Client: A tryptophan on a target helix lies against the starting binder. What are the two proteins?

Consultant: The target is an Inovirus Gp2 family protein from Enterobacteriaceae, and the binder is a 64-residue minibinder. The interfaces are computer models, and every outcome is a prediction from scoring them, not a measurement.

Client: Here is the target sequence: MNAIPYFDDSLAPFWPSYQSKVIGVLERALREQSCSRVRRILLRLPWEHDNAFNSRQTWFGMDFIETVSALMNAKPGRDLCWLLTRHPEKPEYHVVLCVRQEYFDGPELDRLILDAWSNVLGFASPGEAAPYQKQITRDVVLDSRSPDCEDILKDLIWAFSDFARDRRGVCDPEARCLAGNPGYPGSAGLF

And the starting binder: EELTEEELIDYIAYLKKKLKRFKENGRLTERTIKITEKIAKRRGPEAYEFFKEVLKELEKEKKR

Predicted structure:
Amino acid sequence: MNAIPYFDDSLAPFWPSYQSKVIGVLERALREQSCSRVRRILLRLPWEHDNAFNSRQTWFGMDFIETVSALMNAKPGRDLCWLLTRHPEKPEYHVVLCVRQEYFDGPELDRLILDAWSNVLGFASPGEAAPYQKQITRDVVLDSRSPDCEDILKDLIWAFSDFARDRRGVCDPEARCLAGNPGYPGSAGLF
Amino acid sequence: EELTEEELIDYIAYLKKKLKRFKENGRLTERTIKITEKIAKRRGPEAYEFFKEVLKELEKEKKR
Repeated sequence: MNAIPYFDDSLAPFWPSYQSKVIGVLERALREQSCSRVRRILLRLPWEHDNAFNSRQTWFGMDFIETVSALMNAKPGRDLCWLLTRHPEKPEYHVVLCVRQEYFDGPELDRLILDAWSNVLGFASPGEAAPYQKQITRDVVLDSRSPDCEDILKDLIWAFSDFARDRRGVCDPEARCLAGNPGYPGSAGLF
Repeated sequence: EELTEEELIDYIAYLKKKLKRFKENGRLTERTIKITEKIAKRRGPEAYEFFKEVLKELEKEKKR
């Protein structure tokens, strides 16, 4: 057992490259942010009645990530680690955001998410995006200096196992279902 | 990263609709234009050129 996968075996099988991306993003957060606030959210598209449009929508999740990044760059010392997956059948995205806790507490991250998602959706105000996003889990603090750091990291890997599941691209093994920024060559994960 | 041809067609339609809604809602500001421009550039030169064309069209409508 030289590389212990802390993934939830009940969700197997996994794509090994996706497992690496999940781990790599969390390790990047430890290296670059020191103390990260880790949040998992659900993003929904408001056009649930338009199945043809919904089936072609592949870019909204990445537009959200780019918008979050752009909004954060208005403040010094901000960086972003992230994972993004699109549900294969629903107009939904799951996103993990890792931000520096010293710059973003819970309410500040709430506002960032609403501002970004409302921008992507073309809404008049951030509040209009509230029905189309949801915090899935309580925020987790991943602190590289904490004695609990390794245990928390293992718990996060386990909690994010569904990002790595081999349940997408059955007919297309190169389907791009998971993106992230683990910070190694070929790892941009942007479609 | 660049879009496939089919994705690009859909993205252009989405981009035009989004910018029109921003104008109608008073949200076509320097900040939202800059963000949209940055994203369009990342999607490729065709998306970026289309973004600029739509923006010019919308600005002309203000004057009329």

How do they meet?

Consultant: That tryptophan, Trp59, touches the binder's first helix, which also reaches the target's stretch from Asn119 to Ala124. The binder's second helix lies along target Asp63 to Leu71. Every change is made to the binder's parent sequence, meaning the best design so far.

Client: What about p.Tyr14Gly/p.Phe22Leu/p.Lys38Asp/p.Arg42Lys?

Consultant: In helix 1, Tyr14 touches target Phe60 and hydrogen-bonds to the Val120 backbone, while Phe22 rests on target Asn119 and Gly122. In helix 2, Lys38 grazes target Ala70, and Arg42 forms a salt bridge with target Glu66. The variant scores far below the parent sequence and has no reliable placement. Glycine removes a ring and tends to loosen helices, which may contribute.

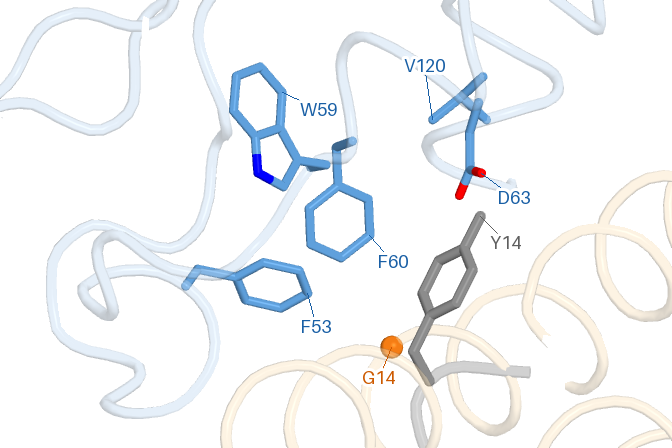
The p.Tyr14Gly change, with the old side chain gray, the new residue orange, and target residues including Trp59, Phe60 and Val120 blue. The close-ups each come from a single predicted structure, whose polar contacts are dashed; the text counts only contacts that most of the models share.

Client: And p.Glu1Met/p.Glu2Ile/p.Thr4Ser/p.Phe22Leu?

Consultant: In the opening loop, Glu1 pairs with target Arg176, while Glu2 and Thr4 have no lasting partner. Phe22 covers target Gly122. This variant underperforms in silico. Met1 reaches target Trp59 and Met62, but Leu22 only skims target Asn119 and Phe123, so poorer packing there may outweigh any gain.

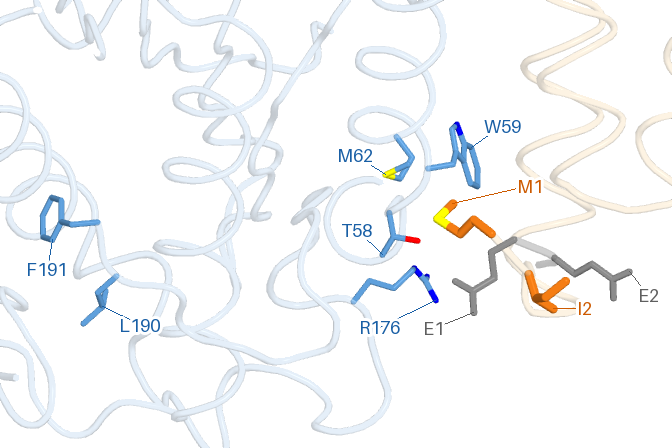
The p.Glu1Met/p.Glu2Ile changes with target Trp59, Met62 and Arg176.

Client: How does p.Glu7Tyr/p.Asp10Phe/p.Lys18His/p.Arg27Leu fare?

Consultant: In helix 1, Glu7 brushes target Trp59, Asp10 pairs with target Arg56, and Lys18 hydrogen-bonds to target Asn119. Arg27, in the loop after it, forms a salt bridge with target Asp115 and hydrogen bonds with Ser118 and the Phe123 backbone. The variant is far inferior by the score, with no trustworthy pose. Leucine cannot make arginine's polar contacts, one plausible cause among several.

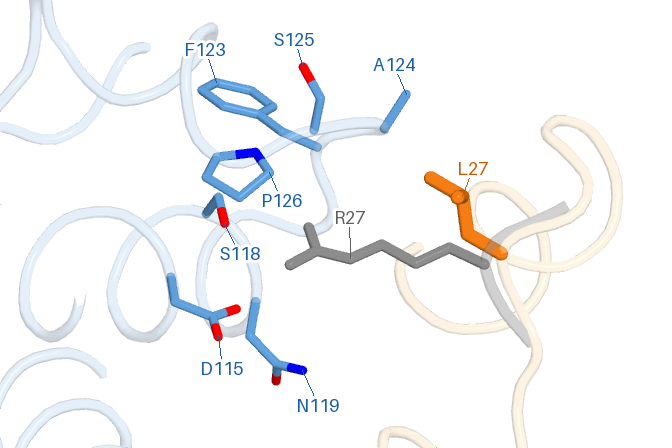
The p.Arg27Leu change laid onto the parent's pose, with target Asp115, Ser118 and Phe123.

Client: What of p.Arg21Thr/p.Phe22Arg/p.Lys38Asn/p.Arg42His?

Consultant: Arg21, in helix 1, hydrogen-bonds to the target's Leu121 backbone. Phe22 meets target Gly122, Lys38 grazes target Asn73, and Arg42 pairs with target Glu66. The variant underperforms heavily in silico, and its placement is uncertain. Adding charge at a packing position and probably losing a salt bridge could both hurt.

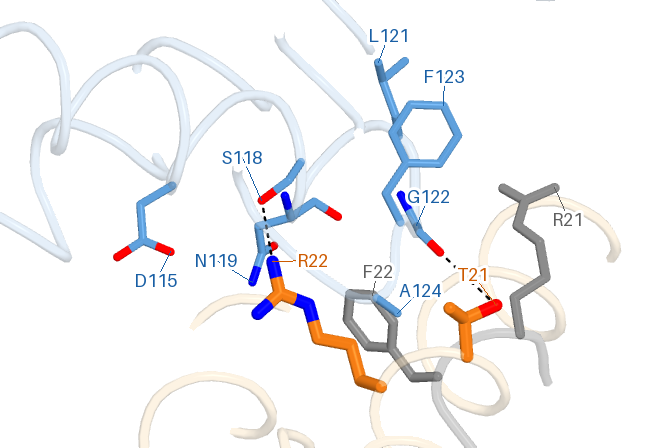
The p.Arg21Thr/p.Phe22Arg changes with target Asn119, Leu121 and Gly122.

Client: And p.Tyr14Trp/p.Phe22Tyr/p.Asn25Val/p.Ile35Asn?

Consultant: Tyr14, Phe22 and Asn25, along helix 1, touch target Phe60, Gly122 and Ala124 respectively. Ile35, in helix 2, sits against target Thr67, Ala70 and Leu71. The variant scores about level with the parent sequence, which stays. The binder sits differently, though: Trp14 meets target Asp63 and Glu66, Tyr22 takes over target Phe60 and the Val120 backbone, and Asn35 hydrogen-bonds to target Asn119. A tyrosine occupies the same target patch in both poses, suggesting that it suits a ring bearing a hydroxyl.

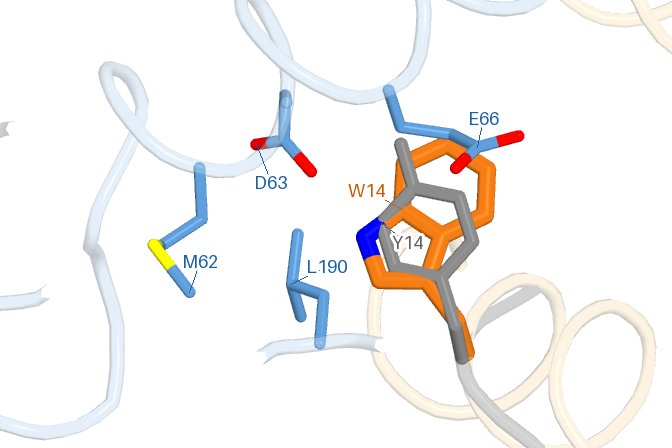
The p.Tyr14Trp change, with the old binder laid onto the new pose beside target Met62, Asp63 and Glu66.

Client: What happens with p.Glu1Met/p.Glu2Lys/p.Asn25His/p.Thr32Ile?

Consultant: Glu1 pairs with target Arg176, Glu2 is unengaged, Asn25 touches target Ala124, and Thr32 in helix 2 brushes target Asn119. This variant outperforms in silico and becomes the parent sequence. Met1 lies against target Thr58 and Trp59, while the other positions behave much as before. Flexible, nonpolar methionine suits a tryptophan ring, but it also appears in a lower-scoring variant and cannot take sole credit.

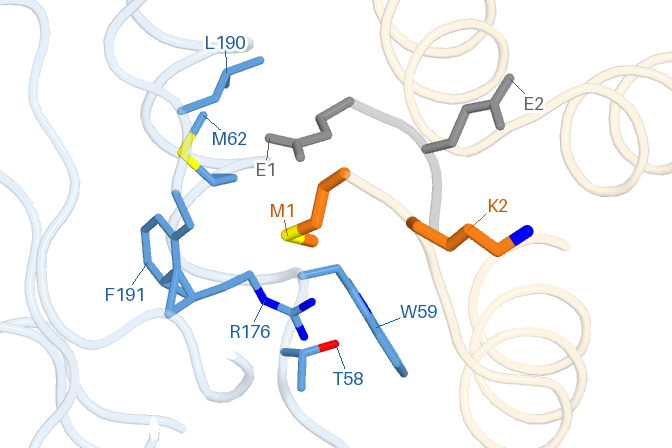
The p.Glu1Met/p.Glu2Lys changes with target Thr58, Trp59 and Arg176.

Client: How about p.Met1Glu/p.Lys2Tyr/p.Tyr14Arg/p.Phe22Leu?

Consultant: Met1 touches target Trp59, Lys2 is unengaged, and Phe22 covers target Gly122. Tyr14 now nestles among target Phe53, Trp59 and Phe60. The variant scores far below the parent sequence, without a dependable pose. Charged side chains may be poor replacements against that aromatic cluster.

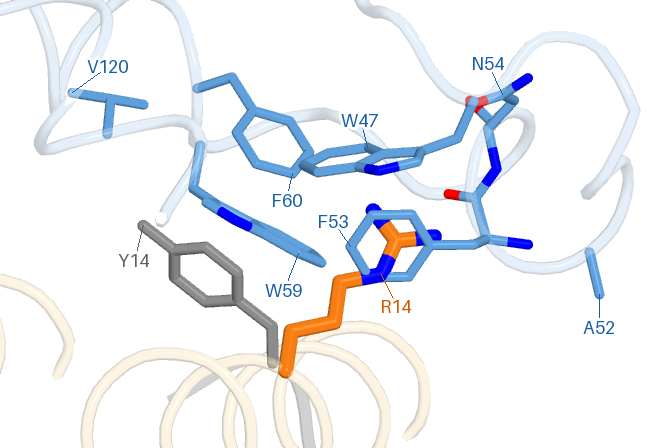
The p.Tyr14Arg change laid onto the parent's pose, with target Phe53, Trp59 and Phe60.

Client: And p.Met1Asn/p.Tyr11Trp/p.Phe22Gln/p.Ile39Asn?

Consultant: Met1 and helix 1's Tyr11 both contact target Trp59, Phe22 rests on target Asn119, and helix 2's Ile39 leans on target Glu66. By the score, the result is greatly inferior. The binder shifts, and Asn1 and Trp11 lose steady contact. Gln22 and Asn39 hydrogen-bond to target Asn119 and Asp63 respectively, which apparently fails to repay the lost nonpolar packing.

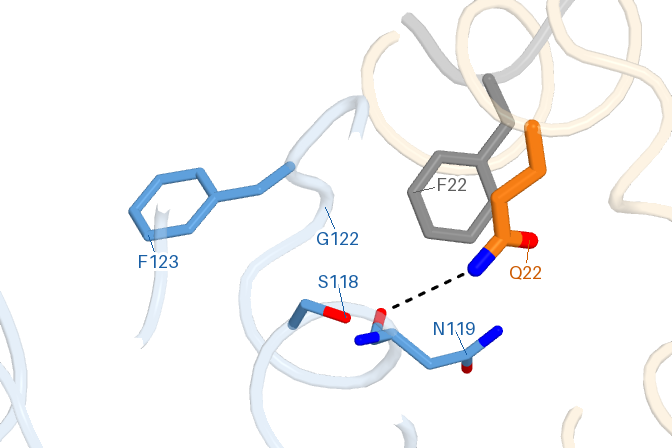
The p.Phe22Gln change with target Asn119, Gly122 and Phe123.

Client: What does p.Met1Leu/p.Leu3Asn/p.Glu6Gln/p.Lys18His do?

Consultant: Met1 touches target Thr58 and Trp59, nearby Leu3 has no regular partner, Glu6 in helix 1 grazes target Arg56, and Lys18 hydrogen-bonds to target Asn119. The variant underperforms sharply in silico and cannot be placed reliably. Histidine may be too short to replace lysine, although neither variant containing His18 isolates it.

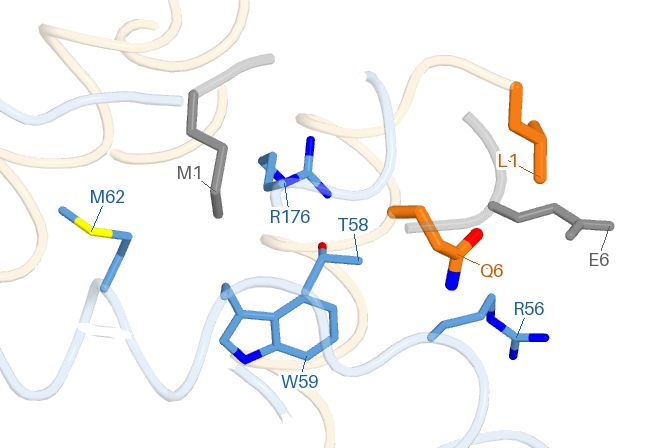
The p.Met1Leu/p.Glu6Gln changes laid onto the parent's pose, with target Arg56, Thr58 and Trp59.

Client: And p.Thr4Asp/p.His25Asn/p.Arg31Glu/p.Lys34Glu?

Consultant: His25 touches target Ala124, and Arg31 in helix 2 lies against target Leu71, hydrogen-bonding to its backbone. Thr4 and Lys34 make no lasting contact. This scores far below the parent sequence, with an uncertain pose. Glutamate cannot donate arginine's hydrogen bond, and added negative charge may clash with the site's acidic residues.

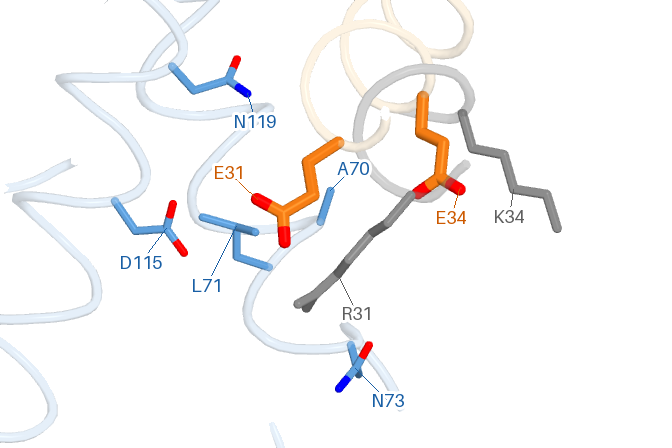
The p.Arg31Glu/p.Lys34Glu changes laid onto the parent's pose, with target Leu71, Asn73 and Asp115.

Client: What about p.Lys18Arg?

Consultant: Lys18 lies against target Asn119, hydrogen-bonding to its side chain and backbone. The variant is far inferior by the score, and no convincing pose emerges. The charge is preserved, so arginine's bulkier tip presumably fits poorly among this parent's surrounding residues.

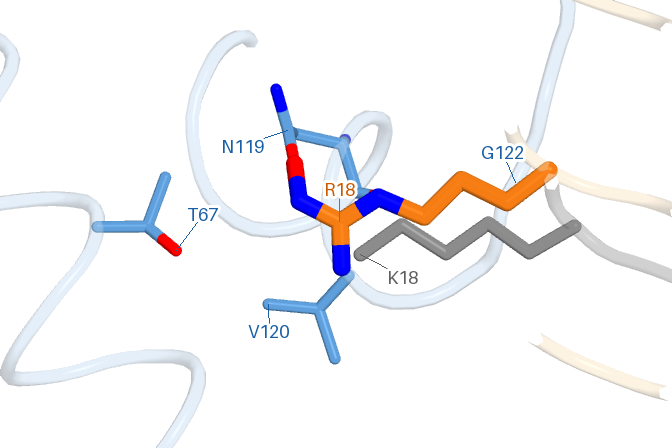
The p.Lys18Arg change with target Thr67, Asn119 and Val120.

Client: And p.Phe22Leu?

Consultant: Phe22 covers target Asn119 and Gly122. Alone, this change underperforms by a wide margin in silico. Leu22 makes only glancing contact with target Asn119 and Phe123, and binder Arg27 loses a hydrogen bond to the target's Asp115 backbone. In this setting, leucine seems too small to cover the surface beside the glycine.

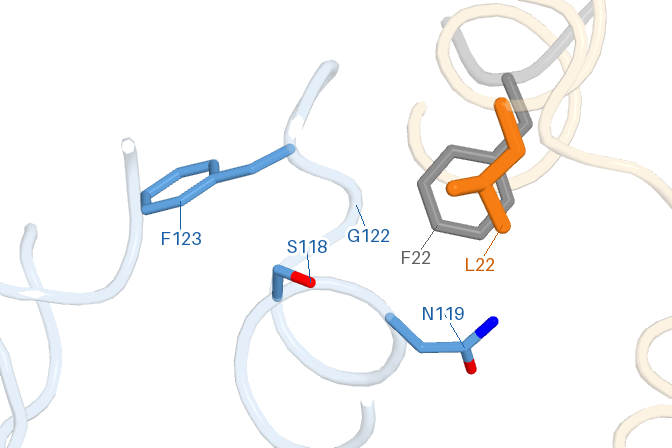
The p.Phe22Leu change with target Asn119, Gly122 and Phe123.

Client: How does p.Thr4Asn fare?

Consultant: Thr4, in the opening loop, has no persistent target contact. The variant scores above the parent sequence and replaces it. Asn4 merely brushes target Arg176, and binder Tyr14 loses contact with target Phe53. The contacts do not explain the gain.

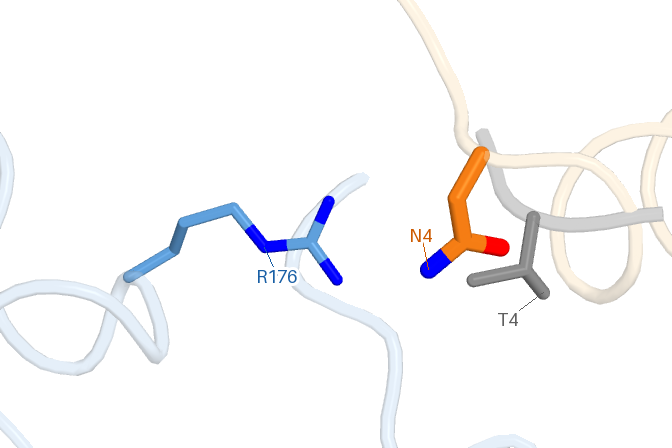
The p.Thr4Asn change with target Arg176.

Client: What of p.Ala13Pro/p.Lys18Arg/p.Phe22Leu/p.Glu37Lys?

Consultant: Ala13 in helix 1 and Glu37 in helix 2 lack steady partners, while Lys18 and Phe22 both contact target Asn119 and Gly122. The variant is superior by the score and becomes the parent sequence. Arg18 keeps the hydrogen bond to the target's Asn119 backbone, lies against Val120 and gains a salt bridge with Asp63. Leu22 now sits properly on target Asn119 and Gly122, while Pro13 and Lys37 remain unengaged.

Both p.Lys18Arg and p.Phe22Leu score far lower singly, so context matters. They are a helical turn apart, and the smaller leucine may make room for arginine. Proline might also reshape the helix; no variant separates these possibilities.

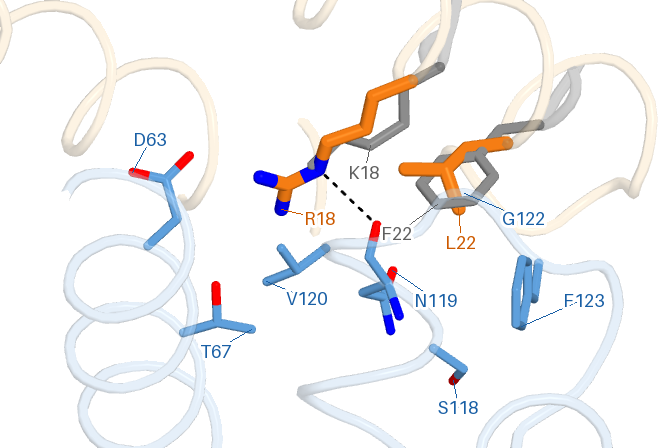
The p.Lys18Arg/p.Phe22Leu changes with target Asp63, Asn119, Val120 and Gly122.

Client: And p.Tyr14Ala/p.His25Ser/p.Ile35Ala/p.Arg42Lys?

Consultant: Tyr14 contacts target Trp59, Phe60 and the Val120 backbone. His25, Ile35 and Arg42 meet target Ala124, Ala70 and Glu66 respectively. The variant scores far below the parent sequence. Ser25 and Lys42 keep their contacts, but Ala14 disengages and Ala35 scarcely reaches target Ala70, so lost bulk at those positions is the likeliest cause.

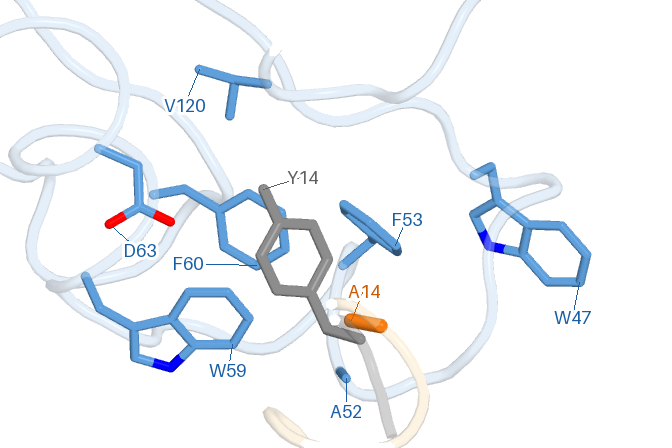
The p.Tyr14Ala change with target Trp59, Phe60 and Val120.

Client: Which design is best overall?

Consultant: The one carrying p.Glu1Met/p.Glu2Lys/p.Thr4Asn/p.Ala13Pro/p.Lys18Arg/p.Phe22Leu/p.Asn25His/p.Thr32Ile/p.Glu37Lys. It scores far above the start, and its interface is predicted with confidence.

Its sequence is: MKLNEEELIDYIPYLKKRLKRLKEHGRLTERIIKITKKIAKRRGPEAYEFFKEVLKELEKEKKR

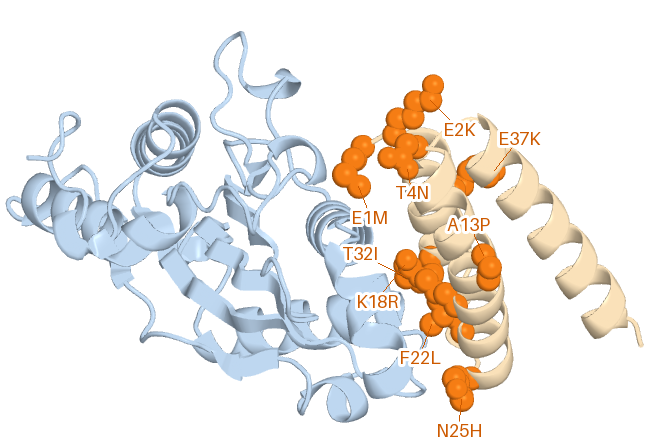
The whole final complex, with the target pale blue, the binder pale orange, and side chains that differ from the start as orange spheres.

Client: So what does this target want from a binder?

Consultant: The predictions favor nonpolar and aromatic cover for target Trp59 and Phe60, supplied by binder Met1, Tyr11 and Tyr14, with Tyr14 also hydrogen-bonding to the target's Val120 backbone. Beside target Asn119 and Gly122, they favor a long positive side chain at binder position 18 matched with a nonpolar one at 22: lysine with phenylalanine, or arginine with leucine in the best design's setting.

Around these, the favored models place binder Arg27 at target Asp115, Arg31 at the target's Leu71 backbone, and Arg42 and Arg43 at target Glu66 and Asp63, with binder Ile35 and Ile39 adding packing.

The predictions argue against shrinking or charging binder position 14, putting histidine at 18, making either the 18 or the 22 substitution alone, and stripping positive charge from the contact face. Most of that evidence comes from combined changes, so only the warning about lone p.Lys18Arg or p.Phe22Leu rests on isolated comparisons.